The target is ribosome-binding factor A from Nitrosococcus oceani.

Target sequence: MSQEFSRARRVGELLQRELARLFQEELKDPRVKLVTVSHVRVSPDLRQAKAYVTFLGKEEDTQEQLAVLNKAAGFLQHGLSQRVELRVIPRLQFVYDDSIERGRRLSALIDKAVQKETDGESDNSTE

Starting nanobody, numbered sequentially rather than by an antibody scheme: QVQLQESGGGLVQPGGSLRLSCAASGTSLSITFRGWYRQAPGKERELVASIFGKSLTYYAESVEGRFTISRDNVKNTLYLQMNSLKPEDTAMYYCRDEITDSWGQGTQVTVSS

Predicted complex (target, then binder):
Amino acid sequence: MSQEFSRARRVGELLQRELARLFQEELKDPRVKLVTVSHVRVSPDLRQAKAYVTFLGKEEDTQEQLAVLNKAAGFLQHGLSQRVELRVIPRLQFVYDDSIERGRRLSALIDKAVQKETDGESDNSTE
Amino acid sequence: QVQLQESGGGLVQPGGSLRLSCAASGTSLSITFRGWYRQAPGKERELVASIFGKSLTYYAESVEGRFTISRDNVKNTLYLQMNSLKPEDTAMYYCRDEITDSWGQGTQVTVSS
């Protein structure tokens, strides 16, 4: 059990590292840092990989840049096959890593709950 | 929206060389995925070469070893260096932005004696 899960994790770590290196080499622009690969989750059968990414730049560009990566996923998979010693590279899908945004939302909800608790001692007008 | 303008085509003898250029404008995205396509008379348009980012490339078998795709980030220009040209390379060559599916107007390459 742990050996199969460990292999998928190790492949994910390898792909994360190599994707990050590939993006740094291919998308290097001193004016813009473009793509951060947060982690890569590989399926237990090693056939599928979700690469979680964030983008430096305007938030409104995130979906377009994600579409760029997914349009190029097969091309990137080929590029990885030249860089790693895996017989088969898992099929790549890029997804936005929204963990930072979820953290901000949770923080804002906590702040609202604290303020509502304080306001609730006097009245119930907070929305 | 990407606007693309090809140039550099012409008439050349077999064994000769040409360098095609494709100037791009109107893009705000720093991630690029672009390609060169060609269409010979009576044939379907076919992919010749692609480039992702600075140097991650693909070539059709018929041109590998003879053609080189590259780009200049500062000028936002895509290039196709075509060496050892053959009559079979005669076609209209198009630049494409693979992200927006935008095409240039094309530049004619004719290889004949």
């Amino acid at each position: 059990m742990s050996q199969e899960f460990s292999r998928a994790r190790r492949v994910g770590e390898l792909l994360q590292r190599e994707l990050a290196r590939l993006f740094q080499e291919e998308l290097k622009d001193p004016r813009v840092k473009l793509v951060t690969v947060s982690h890569v989750r590989v399926s237990p059968d090693l056939r599928q990989a979700k690469a979680y990414v964030t983008f430096l730049g305007k938030e409104e560009d995130t979906q377009e840049q994600l579409a760029v990566l997914n349009k190029a996923a097969g091309f990137l998979q080929h590029g990885l096959s030249q860089r790693v010693e895996l017989r088969v590279i898992p099929r790549l899908q890029f997804v936005y890593d929204d963990s930072i945004e979820r953290g901000r939302r949770l923080s804002a909800l906590i702040d609202k709950a604290v303020q509502k608790e304080t306001d609730g001692e006097s009245d119930n007008s907070t929305e | 929206q990407v606007q693309l303008q090809e140039s550099g085509g012409g008439l050349v003898q077999p064994g000769g060389s040409l360098r095609l250029s494709c100037a791009a404008s109107g893009t705000s995205l720093s991630i690029t995925f672009r390609g060169w396509y060609r269409q010979a008379p009576g044939k379907e348009r076919e992919l010749v070469a692609s480039i992702f980012g600075k140097s991650l490339t693909y070539y059709a078998e018929s041109v590998e070893g003879r053609f080189t795709i590259s780009r200049d980030n500062v000028k936002n220009t895509l290039y196709l260096q075509m060496n050892s040209l053959k009559p079979e390379d005669t076609a209209m060559y198009y630049c494409r932005d693979e992200i927006t599916d935008s095409w240039g107007q094309g530049t004619q390459v004719t290889v004949s004696s």

All structures and outcomes described here were predicted by computation, and none was measured in an experiment.

The first round made Ser28Ile/Lys54Ala in the binder, a pair expected to enhance affinity, and it became the incumbent. Position 28, in CDR1, had no steady contact before or after. In CDR2, Ala54 still lay against the target's Glu26 and kept the hydrogen bond between their backbones, which needs no long side chain. Another hydrogen bond to Glu26 disappeared, as did the contact between binder Ile31 and target Phe55. The contacts did not explain the gain, and neither substitution could claim it alone.

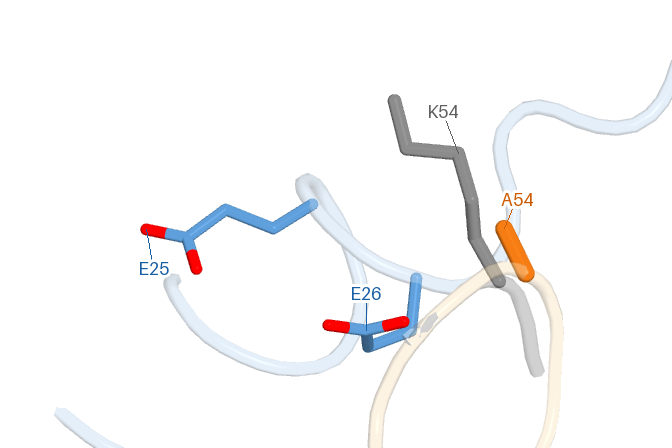
Lys54Ala beside target Glu25 and Glu26, with the old side chain in gray, the new one in orange and the target's residues in blue. The close-ups each come from a single predicted structure, whose polar contacts are dashed; some don't hold up in repeat predictions, and the text doesn't count them.

Phe33Asp/Phe52Trp was expected to reduce affinity sharply, and the variant could not be placed reliably on the target. Binder Phe33, in CDR1, had rested on the target's helical Ala72 and Phe75. Phe52, in CDR2, had touched those along with Phe23, Leu27 and Leu76. A charge against this oily surface or an oversized ring within it could each have been responsible.

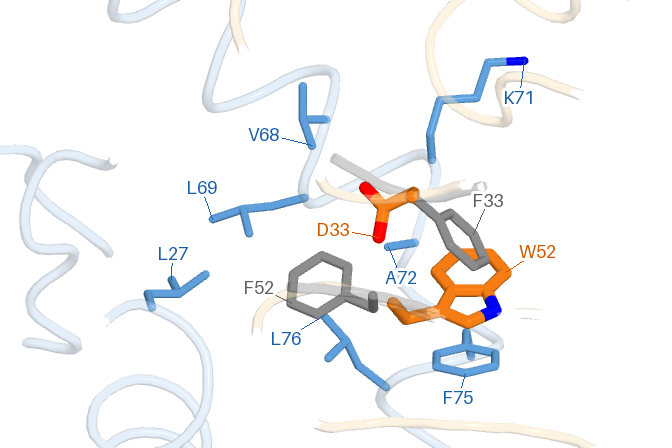
Phe33Asp/Phe52Trp laid onto the earlier design's pose, with target Leu27, Ala72, Phe75 and Leu76.

In CDR3, Glu98Lys brought a large drop in expected affinity. The glutamate had only grazed the target's Lys71, whereas the lysine formed a salt bridge with target Glu64 in a different binding pose. Reversing the charge may have disfavored the original arrangement near Lys71, and the new salt bridge evidently did not compensate.

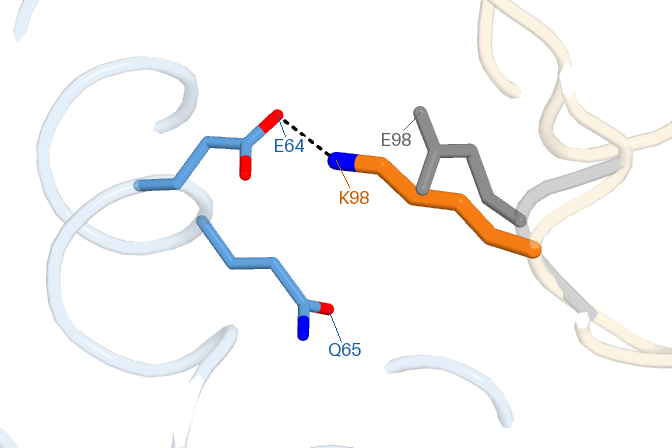
Glu98Lys near target Glu64 and Gln65, with the old binder laid onto the new pose.

The next round tried Ser50Glu/Leu56Phe in CDR2, which was expected to reduce affinity. Glu50 lay on the target's Phe75 as the serine had. Phe56 kept the leucine's contacts with target Leu22, Glu26 and Phe75 and extended to Leu76, Gly79 and Arg83. The cost of holding a carboxylate against an aromatic ring may have outweighed the broader contact, though the larger residue at 56 could also have fitted poorly.

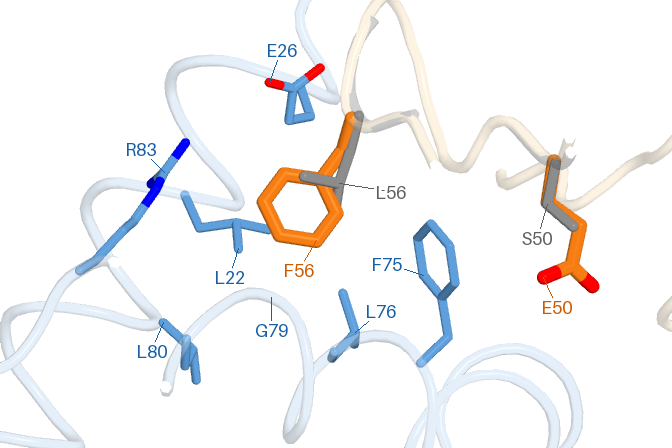
Ser50Glu/Leu56Phe with target Leu22, Glu26, Phe75, Leu76, Gly79 and Arg83.

Leu56Ile/Thr57Ser was expected to reduce affinity greatly, leaving no dependable pose. Binder Thr57 had only brushed the target's Phe75, while Leu56 had both packed against the target and made a backbone hydrogen bond to Glu26. Isoleucine branches closer to the backbone than leucine and might have disturbed that arrangement, but the two changes were not separated.

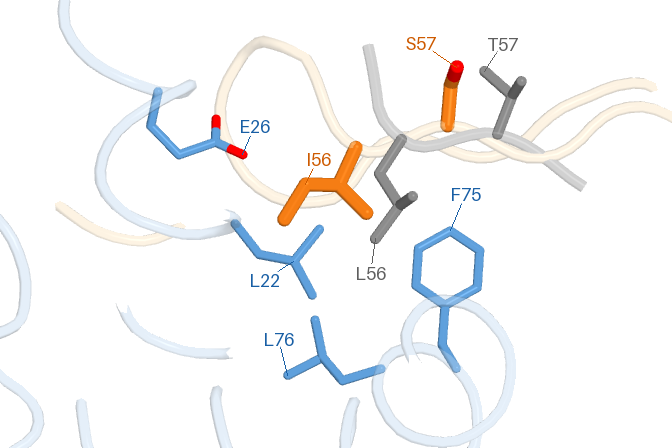
Leu56Ile/Thr57Ser with target Leu22, Glu26, Phe75 and Leu76.

With Ala54Trp, expected affinity fell. The tryptophan preserved the backbone pairing with the target's Glu26, added a further hydrogen bond to that residue and reached Asp29 in the adjoining loop. Those additions did not account for a loss, although a bulky ring may simply be ill suited to such an acidic spot.

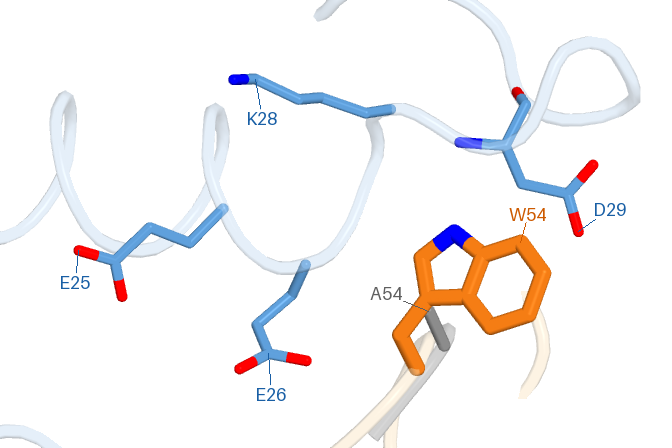
Ala54Trp beside target Glu25, Glu26, Lys28 and Asp29.

Ser55Tyr/Asp101Gly was also expected to reduce affinity. In CDR2, Tyr55 leaned on the target's Glu26 and kept the backbone hydrogen bond, but lacked the serine's side-chain bond. In CDR3, Gly101 gave up the aspartate's salt bridge to target Lys71. Binder Ala54 also came away from Glu26, and Ile31 from Leu27. Polar anchors had been removed in separate parts of the interface, and either loss could have mattered.

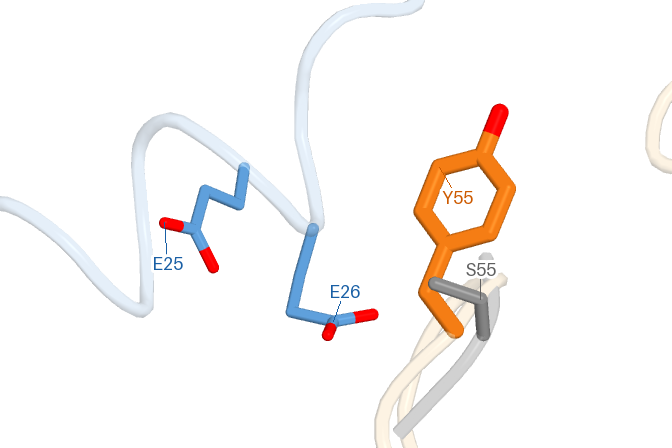
Ser55Tyr beside target Glu25 and Glu26.

The single substitution Thr57Tyr was expected to reduce affinity severely, and no trustworthy complex emerged. Since the threonine had hardly met the target's Phe75, lost contact was an unlikely cause. It may instead have helped shape this stretch of CDR2.

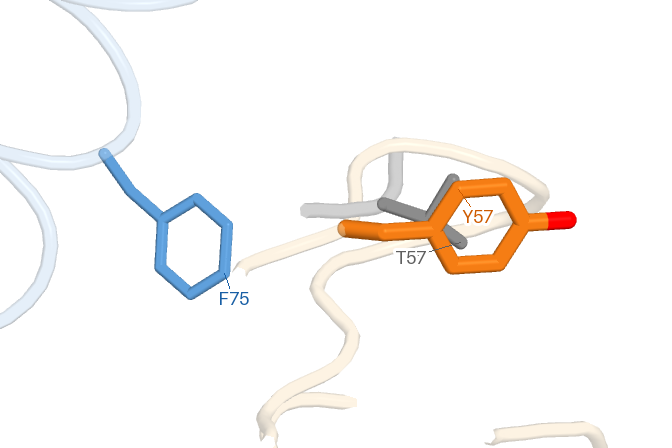
Thr57Tyr near target Phe75.

For Ser50Ile/Phe52Ile, the expectation was a steep reduction in affinity, again without a settled pose. Binder Ser50 had sat against the target's Phe75, and Phe52 had bridged from Phe23 and Leu27 to the helix carrying Ala72, Phe75 and Leu76. Both replacements were hydrophobic, which suggested that this patch needed a particular shape as well as a nonpolar partner.

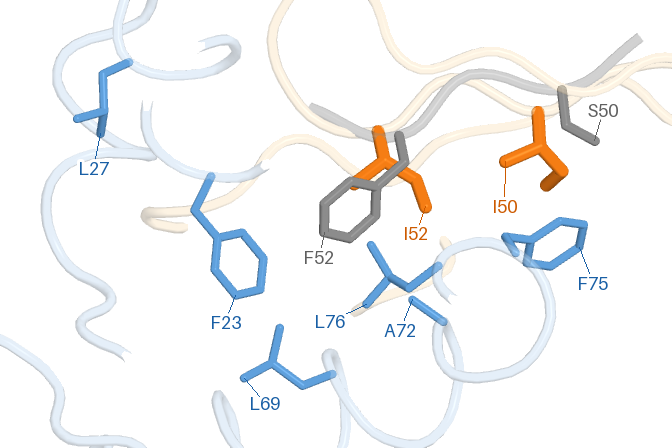
Ser50Ile/Phe52Ile with target Phe23, Leu27, Ala72, Phe75 and Leu76.

At the same positions, Ser50Arg/Phe52Leu was expected to reduce affinity. Arg50 made only glancing contact with the target's Phe75. Leu52 held on to Ala72, Phe75 and Leu76 but fell short of Phe23 and Leu27. Binder Ala54 lost its hold on Glu26 and Ile31 left Leu27, although Ser55 gained a hydrogen bond to the Glu26 backbone. Leucine seemed to cover only one side of the patch, with arginine's share of the loss unknown.

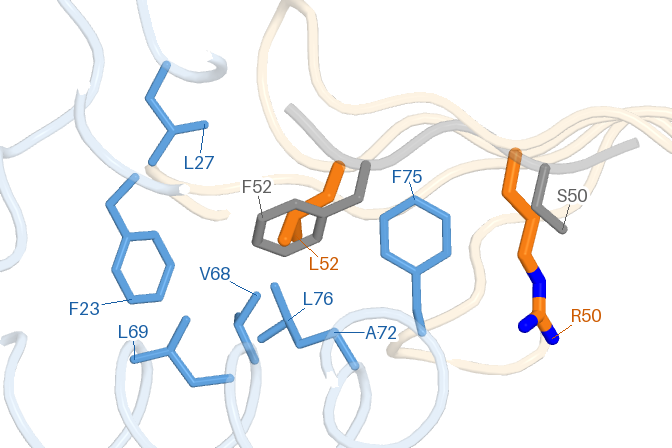
Ser50Arg/Phe52Leu with target Phe23, Leu27, Ala72, Phe75 and Leu76.

Phe33Tyr/Ala54Arg lowered expected affinity. Tyr33 rested on the target's Ala72 and Phe75 just as phenylalanine had. Arg54 retained the backbone pairing with Glu26 but brought its positive charge close to target Lys28. Repulsion was a plausible contributor, and the result fitted the idea that a large side chain at 54 offered no advantage.

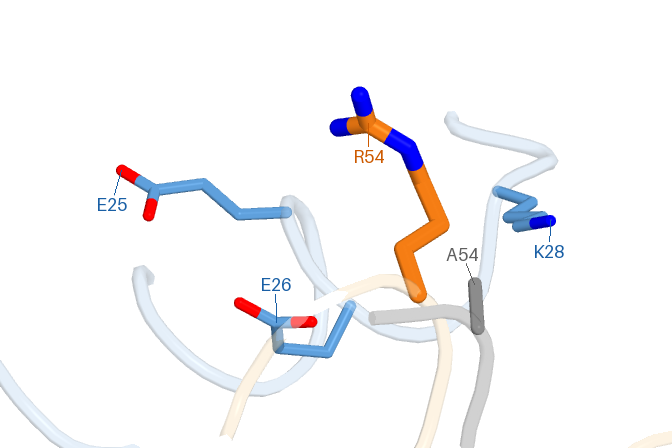
Ala54Arg beside target Glu25, Glu26 and Lys28.

Ile99Trp, in CDR3, was expected to reduce affinity by a wide margin, and its pose could not be resolved with confidence. The isoleucine had nestled against the target's Val68 and Lys71, about a helical turn apart. Tryptophan was probably too large for that space.

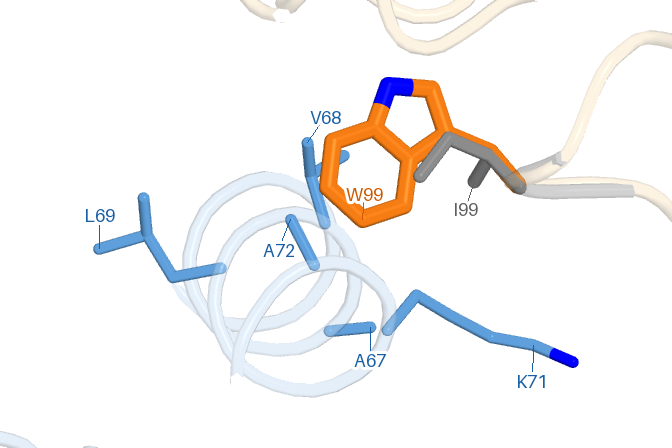
Ile99Trp laid onto the earlier design's pose, with target Val68, Lys71 and Ala72.

Thr32Ile, in CDR1, was expected to enhance affinity and was carried forward as the new incumbent. The threonine had made no lasting contact, but isoleucine reached the target's loop residue Val32 and helical Val68. Its neighbors adjusted: binder Ile28 met Arg31 and Leu29 met Val68, while Ile31 left Leu27 and Val68. Exchanging a hydroxyl for an ethyl group kept the branched shape and probably gave these nonpolar target residues a better partner.

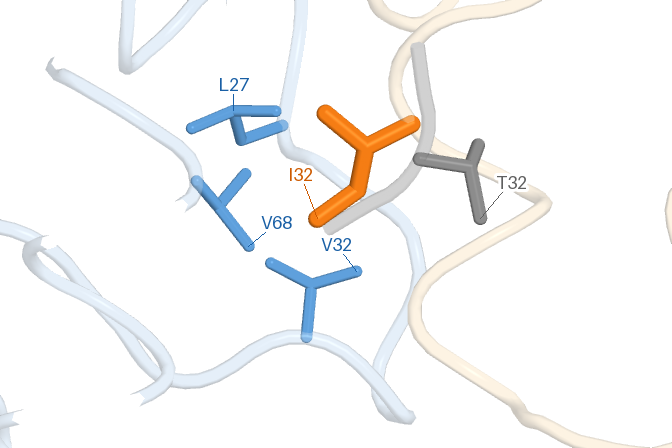
Thr32Ile with target Leu27, Val32 and Val68.

On that background, Phe52Ile alone caused a large fall in expected affinity, with no reliable placement of the binder. The phenylalanine had been touching target Phe23, Glu26, Leu27, Ala72, Phe75 and Leu76. This round isolated position 52 and suggested that a shorter, branched side chain could not span the site as the flat ring did.

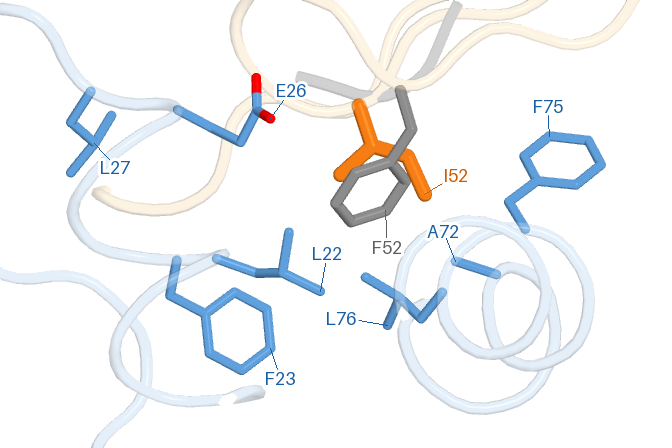
Phe52Ile with target Phe23, Glu26, Leu27, Ala72, Phe75 and Leu76.

Phe33Tyr/Ile99Val was expected to leave affinity about unchanged, so the incumbent stayed. Tyr33 added the target's Lys71 to its contacts with Ala72 and Phe75, while the shorter Val99 let go of Lys71 and kept Val68. Binder Leu29 also picked up Gln65, and Ile32 picked up Leu27. Both substitutions may have been harmless, or a gain may have offset a loss.

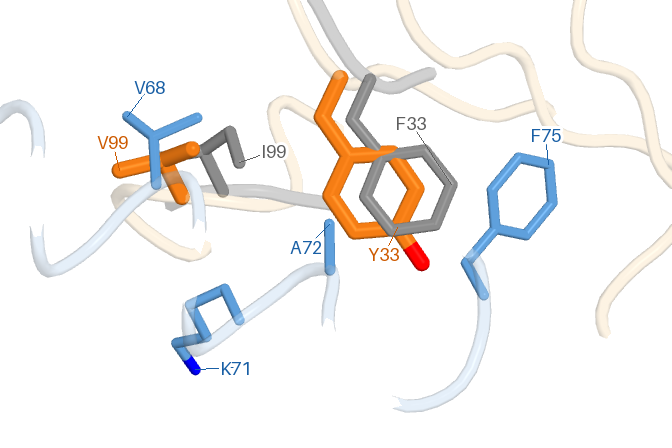
Phe33Tyr/Ile99Val with target Val68, Lys71, Ala72 and Phe75.

A marked reduction in affinity was expected from Ile32Thr/Phe52Leu. Restoring threonine removed that position's contacts with target Val32 and Val68, along with those of binder Ile28 with Arg31 and Leu29 with Val68. Leu52 again reached only Ala72, Phe75 and Leu76, and Ala54 lost its backbone pairing with Glu26. A few new contacts formed elsewhere, but they apparently could not make up for thinner packing in both CDR1 and CDR2.

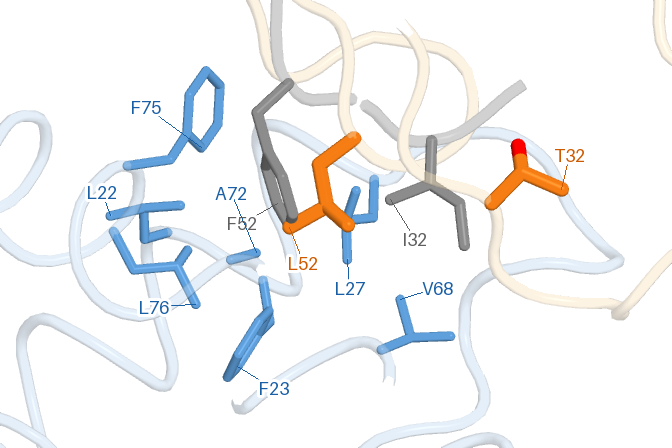
Ile32Thr/Phe52Leu with target Phe23, Leu27, Val68, Ala72, Phe75 and Leu76.

Phe52Thr was expected to reduce affinity drastically and yielded no convincing pose. Threonine is both smaller and more polar than phenylalanine, so it probably left the hydrophobic surface around the target's Leu27, Phe75 and Leu76 poorly covered.

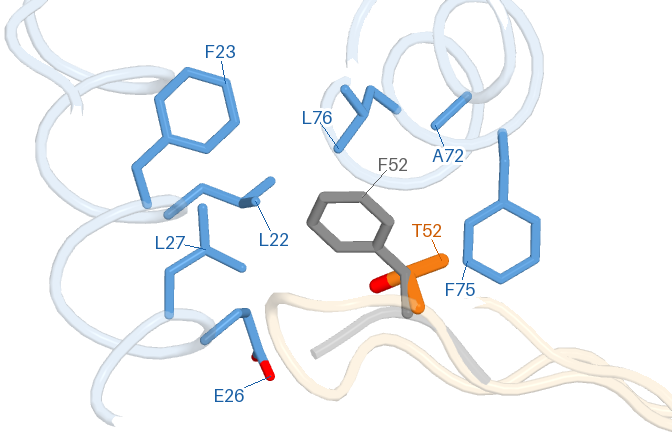
Phe52Thr laid onto the earlier design's pose, with target Phe23, Leu27, Ala72, Phe75 and Leu76.

Ile31Leu/Tyr58Phe was expected to enhance affinity, and this pair took over as the incumbent. In CDR2, Phe58 kept the tyrosine's contact with the target's Phe75 and added His78. In CDR1, Ile31 had touched target Asp29 and Val32, yet Leu31 had no steady partner. Instead, binder Ile28 gained Val32, Leu29 gained Gln65, and Ile32 moved from Val32 to Leu27. Binder Phe52 lost Phe23, and Asn73 lost a hydrogen bond to Arg31. The benefit could have come from a better seated ring at 58, a rearranged CDR1 or both.

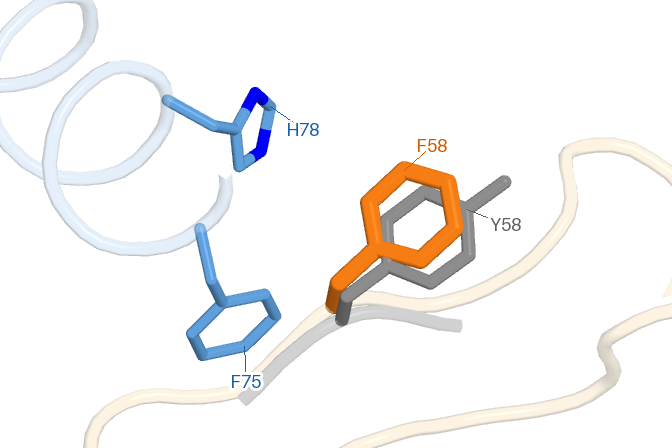
Tyr58Phe against target Phe75 and His78.

Glu98Leu/Ile99Val was expected to reduce affinity and was not kept. Leu98, like the glutamate, only skimmed the target's Lys71, and Val99 again touched Val68 without reaching Lys71. Binder Ile32 regained Val32, but Leu29 left Val68, Ser50 left Phe75 and Phe58 left His78. Because valine had been tolerated alongside Tyr33, losing the negative charge near Lys71 was a reasonable suspect, though an unproven one.

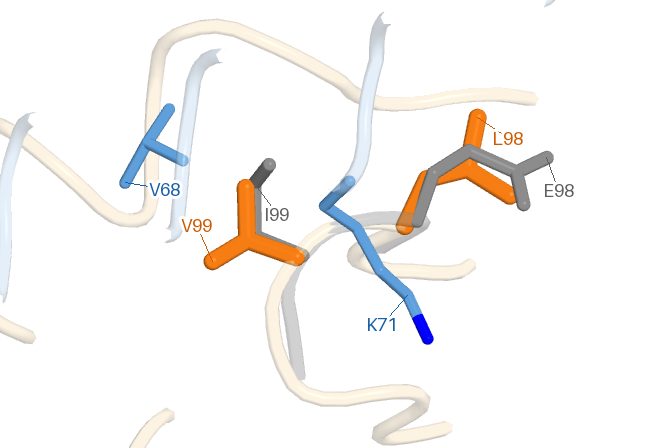
Glu98Leu/Ile99Val with target Val68 and Lys71.

The best design overall carried Ser28Ile/Ile31Leu/Thr32Ile/Lys54Ala/Tyr58Phe. It was expected to enhance affinity greatly over the starting nanobody, and its interface was predicted with confidence.

Final sequence: QVQLQESGGGLVQPGGSLRLSCAASGTILSLIFRGWYRQAPGKERELVASIFGASLTFYAESVEGRFTISRDNVKNTLYLQMNSLKPEDTAMYYCRDEITDSWGQGTQVTVSS

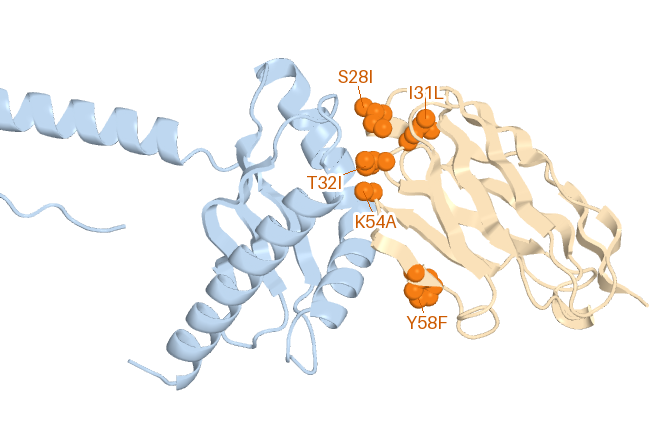
The whole final complex, with the target in pale blue, the binder in pale orange and the side chains that differ from the start as orange spheres.

For this target, the predictions favored well-fitted hydrophobic cover of Leu27, Ala72, Phe75 and Leu76. Binder Phe52 was central, and every variant that replaced it fared worse. Around it, the preferred designs had aromatic rings at 33 and 58, leucine at 56 and a small serine at 50, all against the target's Phe75. In CDR1, isoleucine at 32 was the one gain traced to a single substitution, with Ile28 and Leu29 extending the contact to the target's Asp29 to Val32 loop and the helix around Val68.

At the polar edges, the predictions favored small residues, Ala54 and Ser55, hydrogen bonding to the target's Glu26. Near its Lys71 they favored a medium aliphatic side chain at binder position 99 and the acidic Glu98 and Asp101, although the aspartate was never tested alone. They argued against bulky residues at 54, 57 and 99, a positive charge at 98 and, less certainly, charges at 33 or 50. They also gave no reason to pursue extra contacts for their own sake, since some variants touched more of the target and were still expected to bind less well.